Researcher: The target is YxiS, from Bacillales, and the binder is a nanobody directed at a site made of helices and loops.

The target sequence: MSRKDIEEQIIRDYERDEHMMILVFAQWCVNHDLDPHEVYLRAYPQQAANPALQQAITLTVSKDESDEILDDTLLGVLSLFGNEELAFVVTEEMQNRKKN

The starting nanobody: AVQLQASGGGFVQPGGSLRLSCAASGFLDLYNAIGWFRQAPGKEREFVSAITWLAGIRYYADSVKGRFTISRDNSKNTVYLQMNSLRAEDTATYYCARQDFTFILRFDEPGAYDVWGQGTQVTVSS

In silico complex, binder last:
């Protein structure tokens, strides 16, 4: 396997995992009655529509058709991808939920 | 490498139930999805259901929604398909498959799946 082939595989693996990360985020939002687009925009207010986010939103299901997505699972996935701005925003939502 | 083994097929009367299992040997990536497809003689392989491994997000073909339930057991590296209210048109060979996503998530397309298990026969007849 050439160096170029290895680099292309790493890029494909990262892009694959990024799409699943965004789907996990979007479904977490739906499970908590949040709009994924609005939450995402709070983290990245200067970004136009994210094509991966738009795809992920079409793939979300009602919360009855999803397992509970643990807060730690979402934060772990966001941290793995270096999505600190989104991690901060979702942490605010998690803390709001914990208030009486 | 991942290998999948589907089991639990059999003969059942209309209105009956069966539970299929898809056991994975080897490592399932947390970002994988497992899908169930079925193929009746002379027909194209059609999507039945899928579940994402990490988050447990479940997808169903319209024809089975409300009757079939997909689930997973992480400790057993196994996906289940509980099939209730079975009908003659559910008769098919059922296959499980693993999706290793590249750029676009397509849970209902057989071409999106790169590892396939051996089929298990489900026959629904009076």
């Amino acid at each position: 396997m050439s160096r170029k082939d290895i680099e292309e595989q790493i890029i494909r693996d990262y892009e694959r995992d990024e799409h699943m990360m965004i789907l996990v985020f979007a479904q977490w939002c739906v499970n908590h009655d949040l709009d994924p687009h609005e939450v995402y925009l709070r983290a990245y207010p200067q970004q136009a529509a994210n094509p991966a986010l738009q795809q992920a939103i079409t793939l979300t299901v009602s919360k009855d058709e999803s397992d509970e997505i643990l807060d730690d699972t979402l934060l772990g996935v966001l941290s793995l991808f270096g999505n600190e701005e989104l991690a901060f925003v979702v942490t605010e939502e998690m803390q709001n939920r914990k208030k009486n | 490498a991942v290998q999948l083994q589907a089991s639990g097929g059999g003969f059942v009367q209309p209105g009956g139930s069966l539970r299929l299992s898809c056991a994975a040997s080897g490592f399932l990536d947390l970002y994988n999805a497992i899908g169930w497809f079925r193929q009746a003689p002379g027909k194209e392989r059609e999507f039945v259901s899928a579940i994402t491994w990490l988050a447990g997000i479940r997808y169903y073909a319209d024809s089975v929604k409300g009757r079939f339930t997909i689930s997973r057991d992480n400790s057993k590296n196994t996906v289940y398909l509980q099939m209730n209210s079975l009908r003659a048109e559910d008769t098919a060979t059922y296959y499980c498959a693993r999706q290793d996503f590249t750029f676009i998530l397509r849970f209902d397309e057989p071409g999106a799946y790169d590892v396939w298990g051996q089929g298990t026969q489900v026959t629904v007849s009076s």

Numbering runs sequentially along each chain, without an antibody scheme. How do the two meet?

Modeller: The binder's CDR2 pairs its backbone with the target loop at E65 and D67, and rests side chains on the target's L23, V61 and I69. CDR1 touches target M20, while CDR3 reaches the helices around target H19 and L59. These structures and every shift in binding are computed, with no measurement to confirm them. Each round starts from the template, the best design so far.

Researcher: The first round combines F103→G and F107→Y in CDR3. F103 only grazes target E15, H19 and Q55, and F107 lies against target L59. What happens?

Modeller: The pair ranks higher and becomes the template. G103 skims target R16 and H19, and Y107 stays on target L59. Binder I104 gains target Q55, while F101 leaves target R16 and L105 leaves target L59. Removing a bulky, little-used ring may let the loop resettle, but neither substitution can be credited alone.

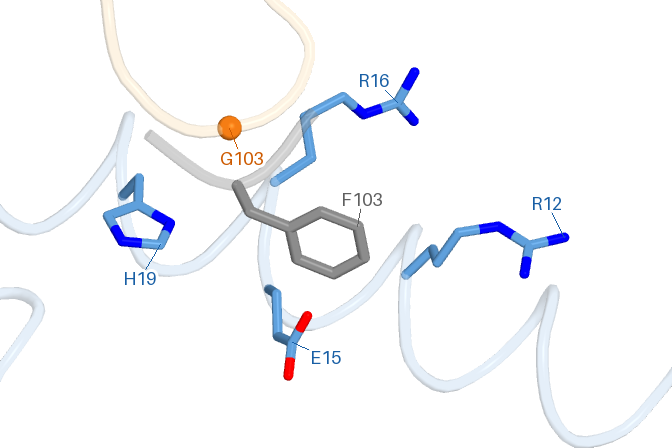
F103→G, with the old side chain in gray, the new residue in orange, and target R12, E15, R16 and H19 in blue. The close-ups each come from a single predicted structure, whose polar contacts are dashed; the text goes by what most predictions agree on, which may be fewer bonds.

Researcher: What about A55→V in CDR2, where alanine touches target I69?

Modeller: Predicted affinity is higher, so valine is carried forward. It keeps target I69 and also reaches target V24. Its branched side chain probably fills hydrophobic space that alanine's methyl group leaves open.

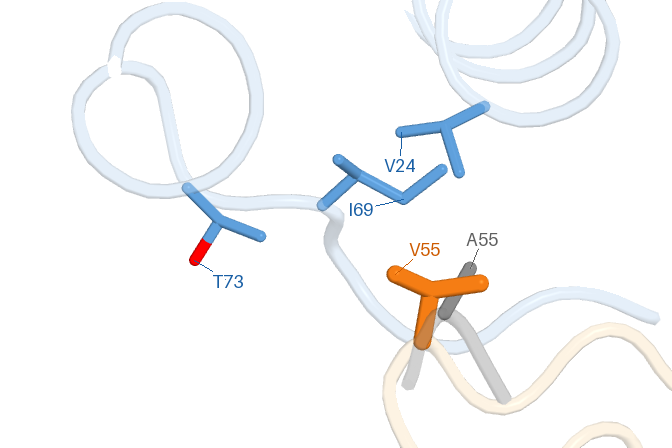
A55→V beside target V24, I69 and T73.

Researcher: Nearby, I57 sits against target L23, Q27 and V61. How does I57→F fare?

Modeller: It ranks far lower, and isoleucine stays. The ring retains target L23 and Q27 but loses V61. The backbone hydrogen bond to target D67 moves from binder G56 to V55, binder L54 replaces L30 on target M20, and I104 loses target L59. This suggests that the ring fits poorly and pushes CDR2 out of register.

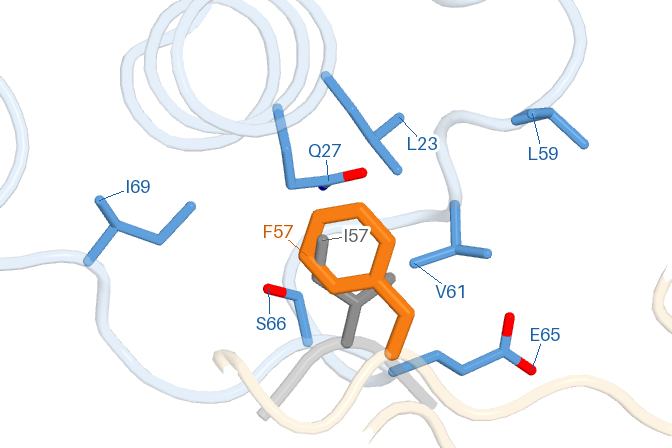
I57→F among target residues including L23, Q27, V61 and I69.

Researcher: L54, also in CDR2, has no consistent target contact in this template. What does L54→F do?

Modeller: It is predicted to bind more tightly and joins the template. F54 rests on target T73, probably because the larger, flat side chain can settle on a helix surface that leucine reaches unreliably.

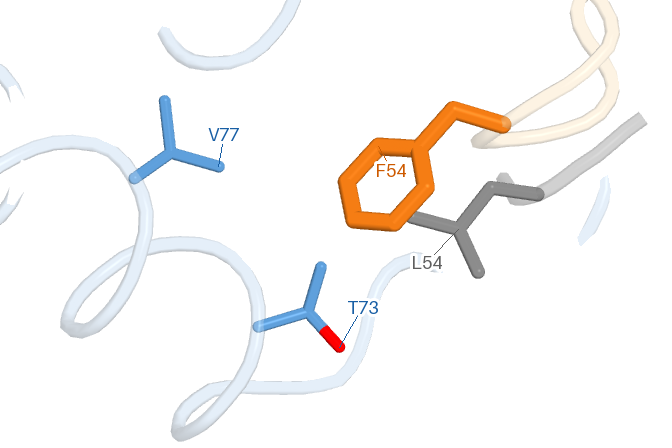
L54→F with target T73 and V77.

Researcher: In CDR1, Y31 lies against target R16, M20 and F81. What comes of Y31→E?

Modeller: It ranks about the same, so tyrosine stays. Glutamate keeps target R16 and M20 and forms a salt bridge with R16, but loses target F81 and sits near the negative charge of target D17. Elsewhere, F54 gains target V77 and I104 loses target H19. The gains and costs may cancel.

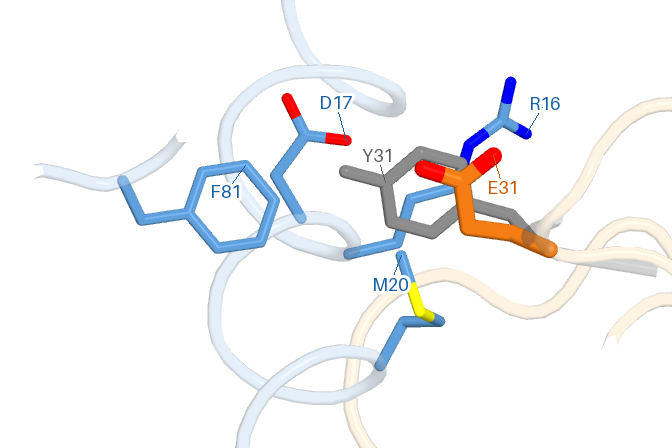
Y31→E with target R16, D17, M20 and F81.

Researcher: Binder Y59 in CDR2 hydrogen-bonds to the backbone of target L59 and nestles against target L59 and V61. And Y59→W?

Modeller: That comes out behind in the prediction and is dropped. Tryptophan still makes the hydrogen bond and touches target V61, but no longer packs against target L59. The larger ring apparently cannot satisfy the bond and the packing together as tyrosine does.

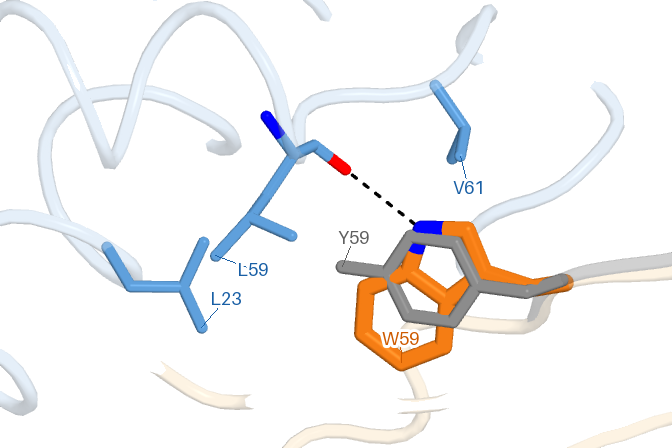
Y59→W near target L23, L59 and V61.

Researcher: The next round pairs V55→H with D100→Y. V55 contacts target V24 and I69, and D100 in CDR3 forms a salt bridge with target R12.

Modeller: The calculation strongly disfavors the pair, so the template stands. H55 keeps only target V24, Y100 trades the salt bridge for a hydrogen bond to target R16, and binder R58 loses its packing against target E65. Either a polar ring in a hydrophobic spot or the missing charge pair could be responsible, or both.

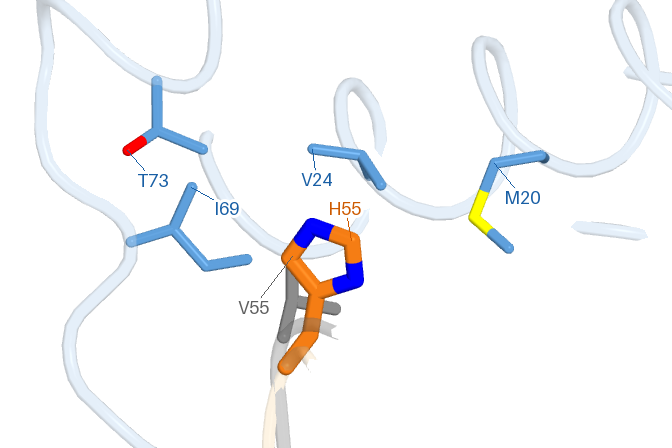
V55→H with target M20, V24, I69 and T73.

Researcher: Y59→F removes just the hydroxyl that bonds to the backbone of target L59. How does that compare?

Modeller: Predicted affinity is far lower, and tyrosine is retained. Phenylalanine still lies against target L59 and V61, and the hydrogen bond is the only contact lost. That points to the bond as a major contributor, perhaps because the ring otherwise covers a backbone group left without a partner.

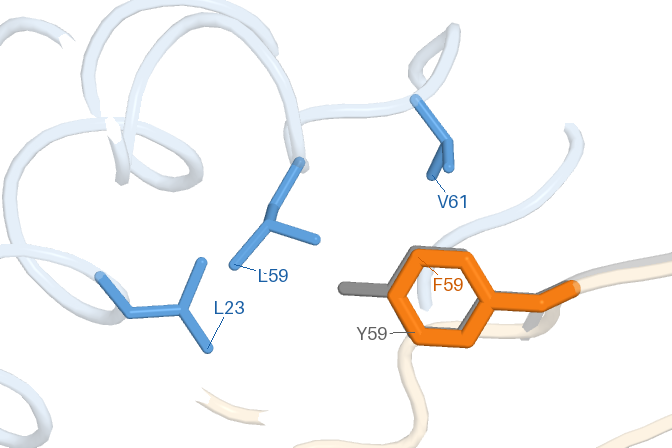
Y59→F beside target L23, L59 and V61.

Researcher: What about Y31→G with Y59→N? The former tyrosine covers target R16, M20 and F81, and the latter engages target L59 and V61.

Modeller: Together they rank far lower and are set aside. The prediction cannot place this binder reliably, so there are no new contacts to interpret. Losing both rings plausibly removes too much support, though their separate shares are unknown.

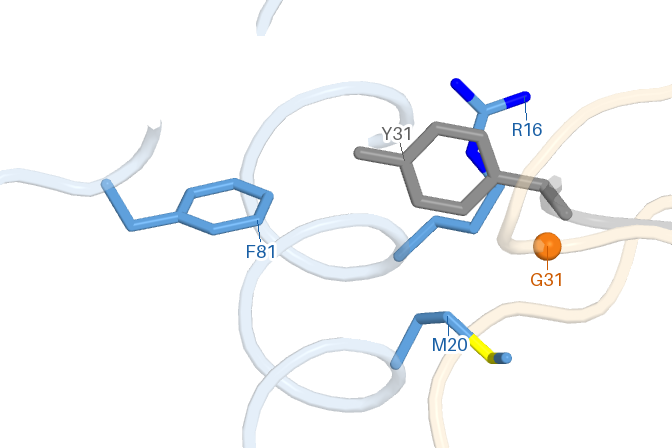
Y31→G with target R16, M20 and F81.

Researcher: G56 in CDR2 makes a backbone-to-backbone hydrogen bond with target D67. What follows from G56→A?

Modeller: It is predicted to bind more weakly, so glycine remains. The bond survives, alanine adds packing against target D67, and binder F54 and T102 gain target V77 and R16, respectively. These contacts do not explain the drop. The loop may need a backbone shape that glycine adopts more easily.

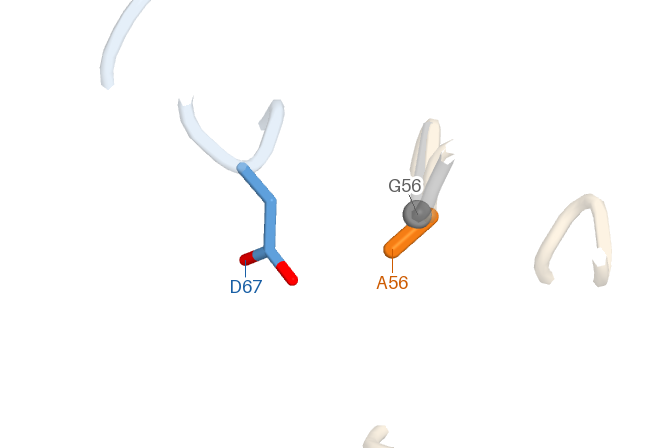
G56→A next to target D67.

Researcher: Now take V55→L with Y59→V. V55 sits on target V24 and I69, and Y59 on target L59 and V61.

Modeller: This variant falls far behind in the prediction and is not kept. L55 holds valine's contacts, adding target L23 and a backbone hydrogen bond with target D67. V59, however, loses the bond to target L59 and merely brushes target V61. Binder I57 also loses target Q27, and I104 loses target H19. Given Y59→F, the missing tyrosine is the likelier cause, and leucine's own effect is unresolved.

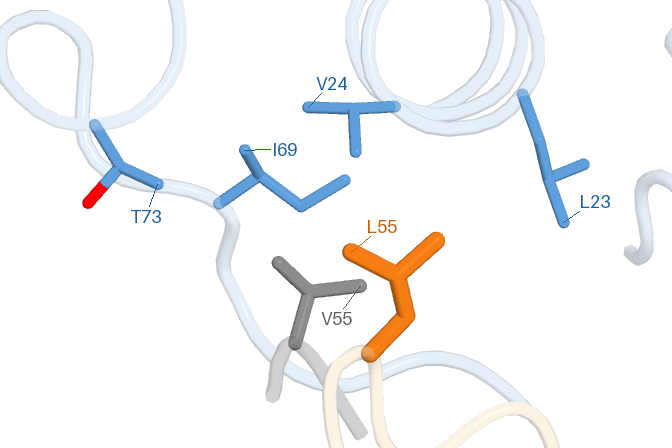
V55→L among target L23, V24, I69 and T73.

Researcher: Y31→R puts a positive charge where tyrosine meets target R16, M20 and F81. What is the result?

Modeller: Predicted affinity is essentially unchanged, and the template stays. Arginine keeps target M20 and forms a salt bridge with target D17, giving up target R16 and F81. Since glutamate fares similarly, this position seems to have little preference for charge.

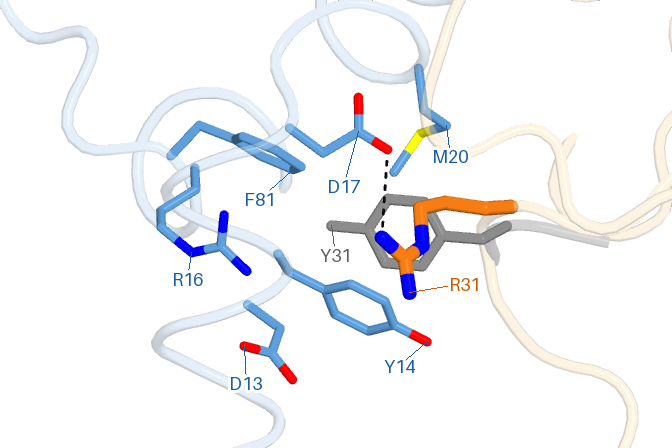
Y31→R with target residues including R16, D17, M20 and F81.

Researcher: And Y31→D together with T102→D? Y31 has those same contacts, and T102 in CDR3 leans on target R12.

Modeller: The pair ranks about level with the template and is not adopted. D31 keeps only target M20, while D102 leaves target R12 and hardly reaches target D17. Binder D29 comes near the like-charged target D13, and F54 gains target V77. The lost contacts may matter little, although compensation between the changes is possible.

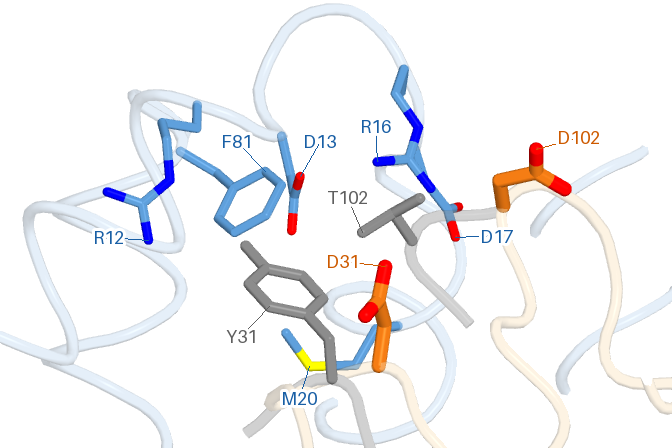
Y31→D and T102→D with target R12, D13, R16, D17, M20 and F81.

Researcher: R58 in CDR2 pairs its backbone with target E65, rests against that residue, and forms a salt bridge with target D67. How does R58→L do?

Modeller: It is predicted to bind much more weakly, so arginine stays. Leucine preserves the bond and packing with target E65 but cannot make the salt bridge. Elsewhere, T102 gains target R16 and I104 loses target H19. The likely cost is the missing positive charge against this acidic loop.

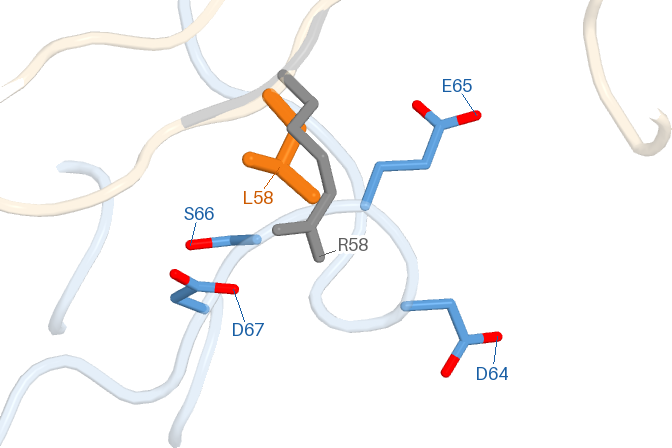
R58→L alongside target D64, E65, S66 and D67.

Researcher: Another round combines Y59→V and T102→N. Y59 engages target L59 and V61, and T102 touches target R12.

Modeller: The combination is heavily disfavored by the calculation and is dropped. No dependable bound arrangement emerges. Loss of the tyrosine's hydrogen bond would fit the earlier rounds, but a contribution from N102 cannot be excluded.

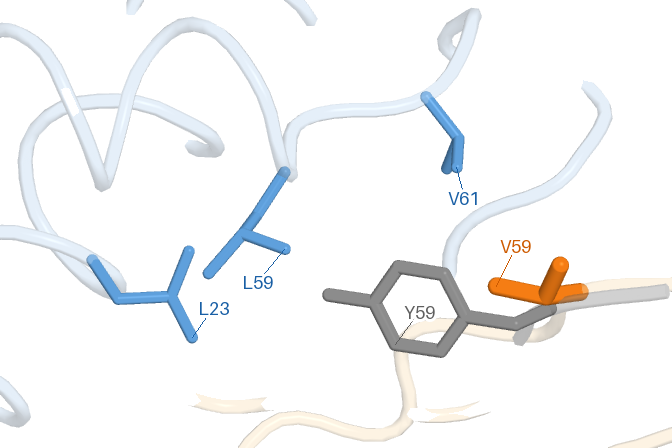
Y59→V near target L23, L59 and V61.

Researcher: E109 in CDR3 makes no lasting contact with the target. What about E109→D?

Modeller: It comes out roughly even in the prediction, and glutamate is kept. Aspartate makes no lasting contact either, although F54 gains target V77 and I104 loses target H19. Shortening a side chain outside the interface while keeping its charge probably changes little.

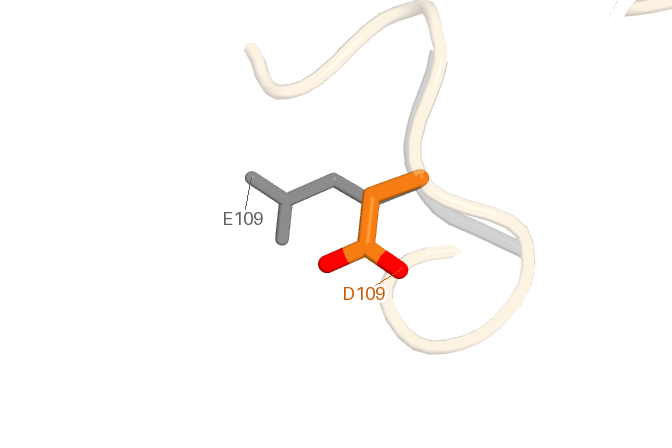
E109→D, with no target residue close enough to be drawn.

Researcher: Y31→N puts a neutral amide in place of the ring on target R16, M20 and F81. How does it rank?

Modeller: About the same, leaving the template as it is. Asparagine holds target R16 and M20 but loses F81. Binder D29 gains a salt bridge with target R16, F54 gains target V24 and V77, and I104 loses target H19. Like glutamate, arginine and aspartate here, it still touches target M20, which suggests that the aromatic ring is dispensable.

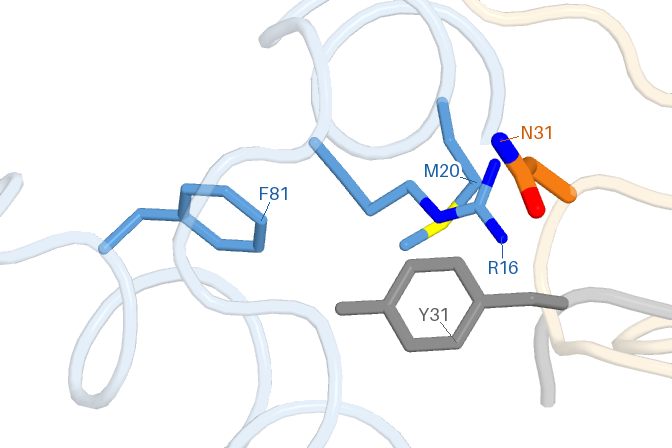
Y31→N beside target R16, M20 and F81.

Researcher: Which design is best overall?

Modeller: The one carrying L54→F, A55→V, F103→G and F107→Y. It ranks far higher than the start, and its interface is predicted with moderate confidence.

Its sequence: AVQLQASGGGFVQPGGSLRLSCAASGFLDLYNAIGWFRQAPGKEREFVSAITWFVGIRYYADSVKGRFTISRDNSKNTVYLQMNSLRAEDTATYYCARQDFTGILRYDEPGAYDVWGQGTQVTVSS

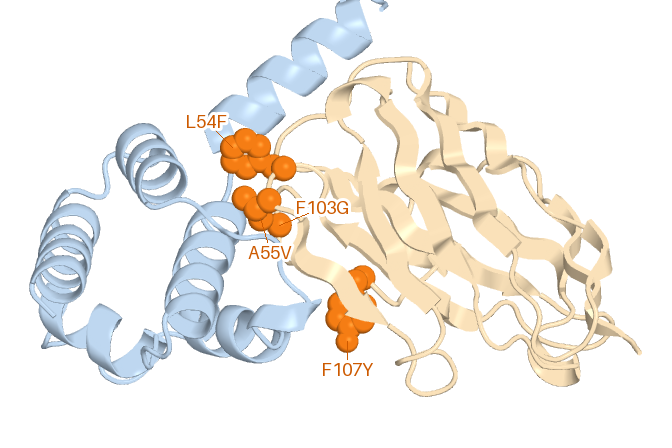
The whole final complex, with the target in pale blue, the binder in pale orange, and side chains that differ from the start as orange spheres.

Researcher: So what does this target want from a binder?

Modeller: The predictions favor an interface carried by CDR2. They prefer an aromatic F54 on target T73, a compact hydrophobic V55 between target V24 and I69, glycine at 56, and a branched I57 against target L23, Q27 and V61. Binder Y59 supplies both a fitting ring and a hydroxyl for the backbone of target L59. The acidic target loop appears to want positive charge, with R58 meeting target D67 and the framework's K65 and R72 pairing with target E65 and D67.

In CDR3, G103 and Y107 are favored as a pair. Position 31 tolerates several polar or charged side chains, and 109 accepts either acid, with no predicted gain. The calculations argue against phenylalanine at 57, even a methyl group at 56, trading the charge at 58 for leucine, and removing the hydroxyl or enlarging the ring at 59.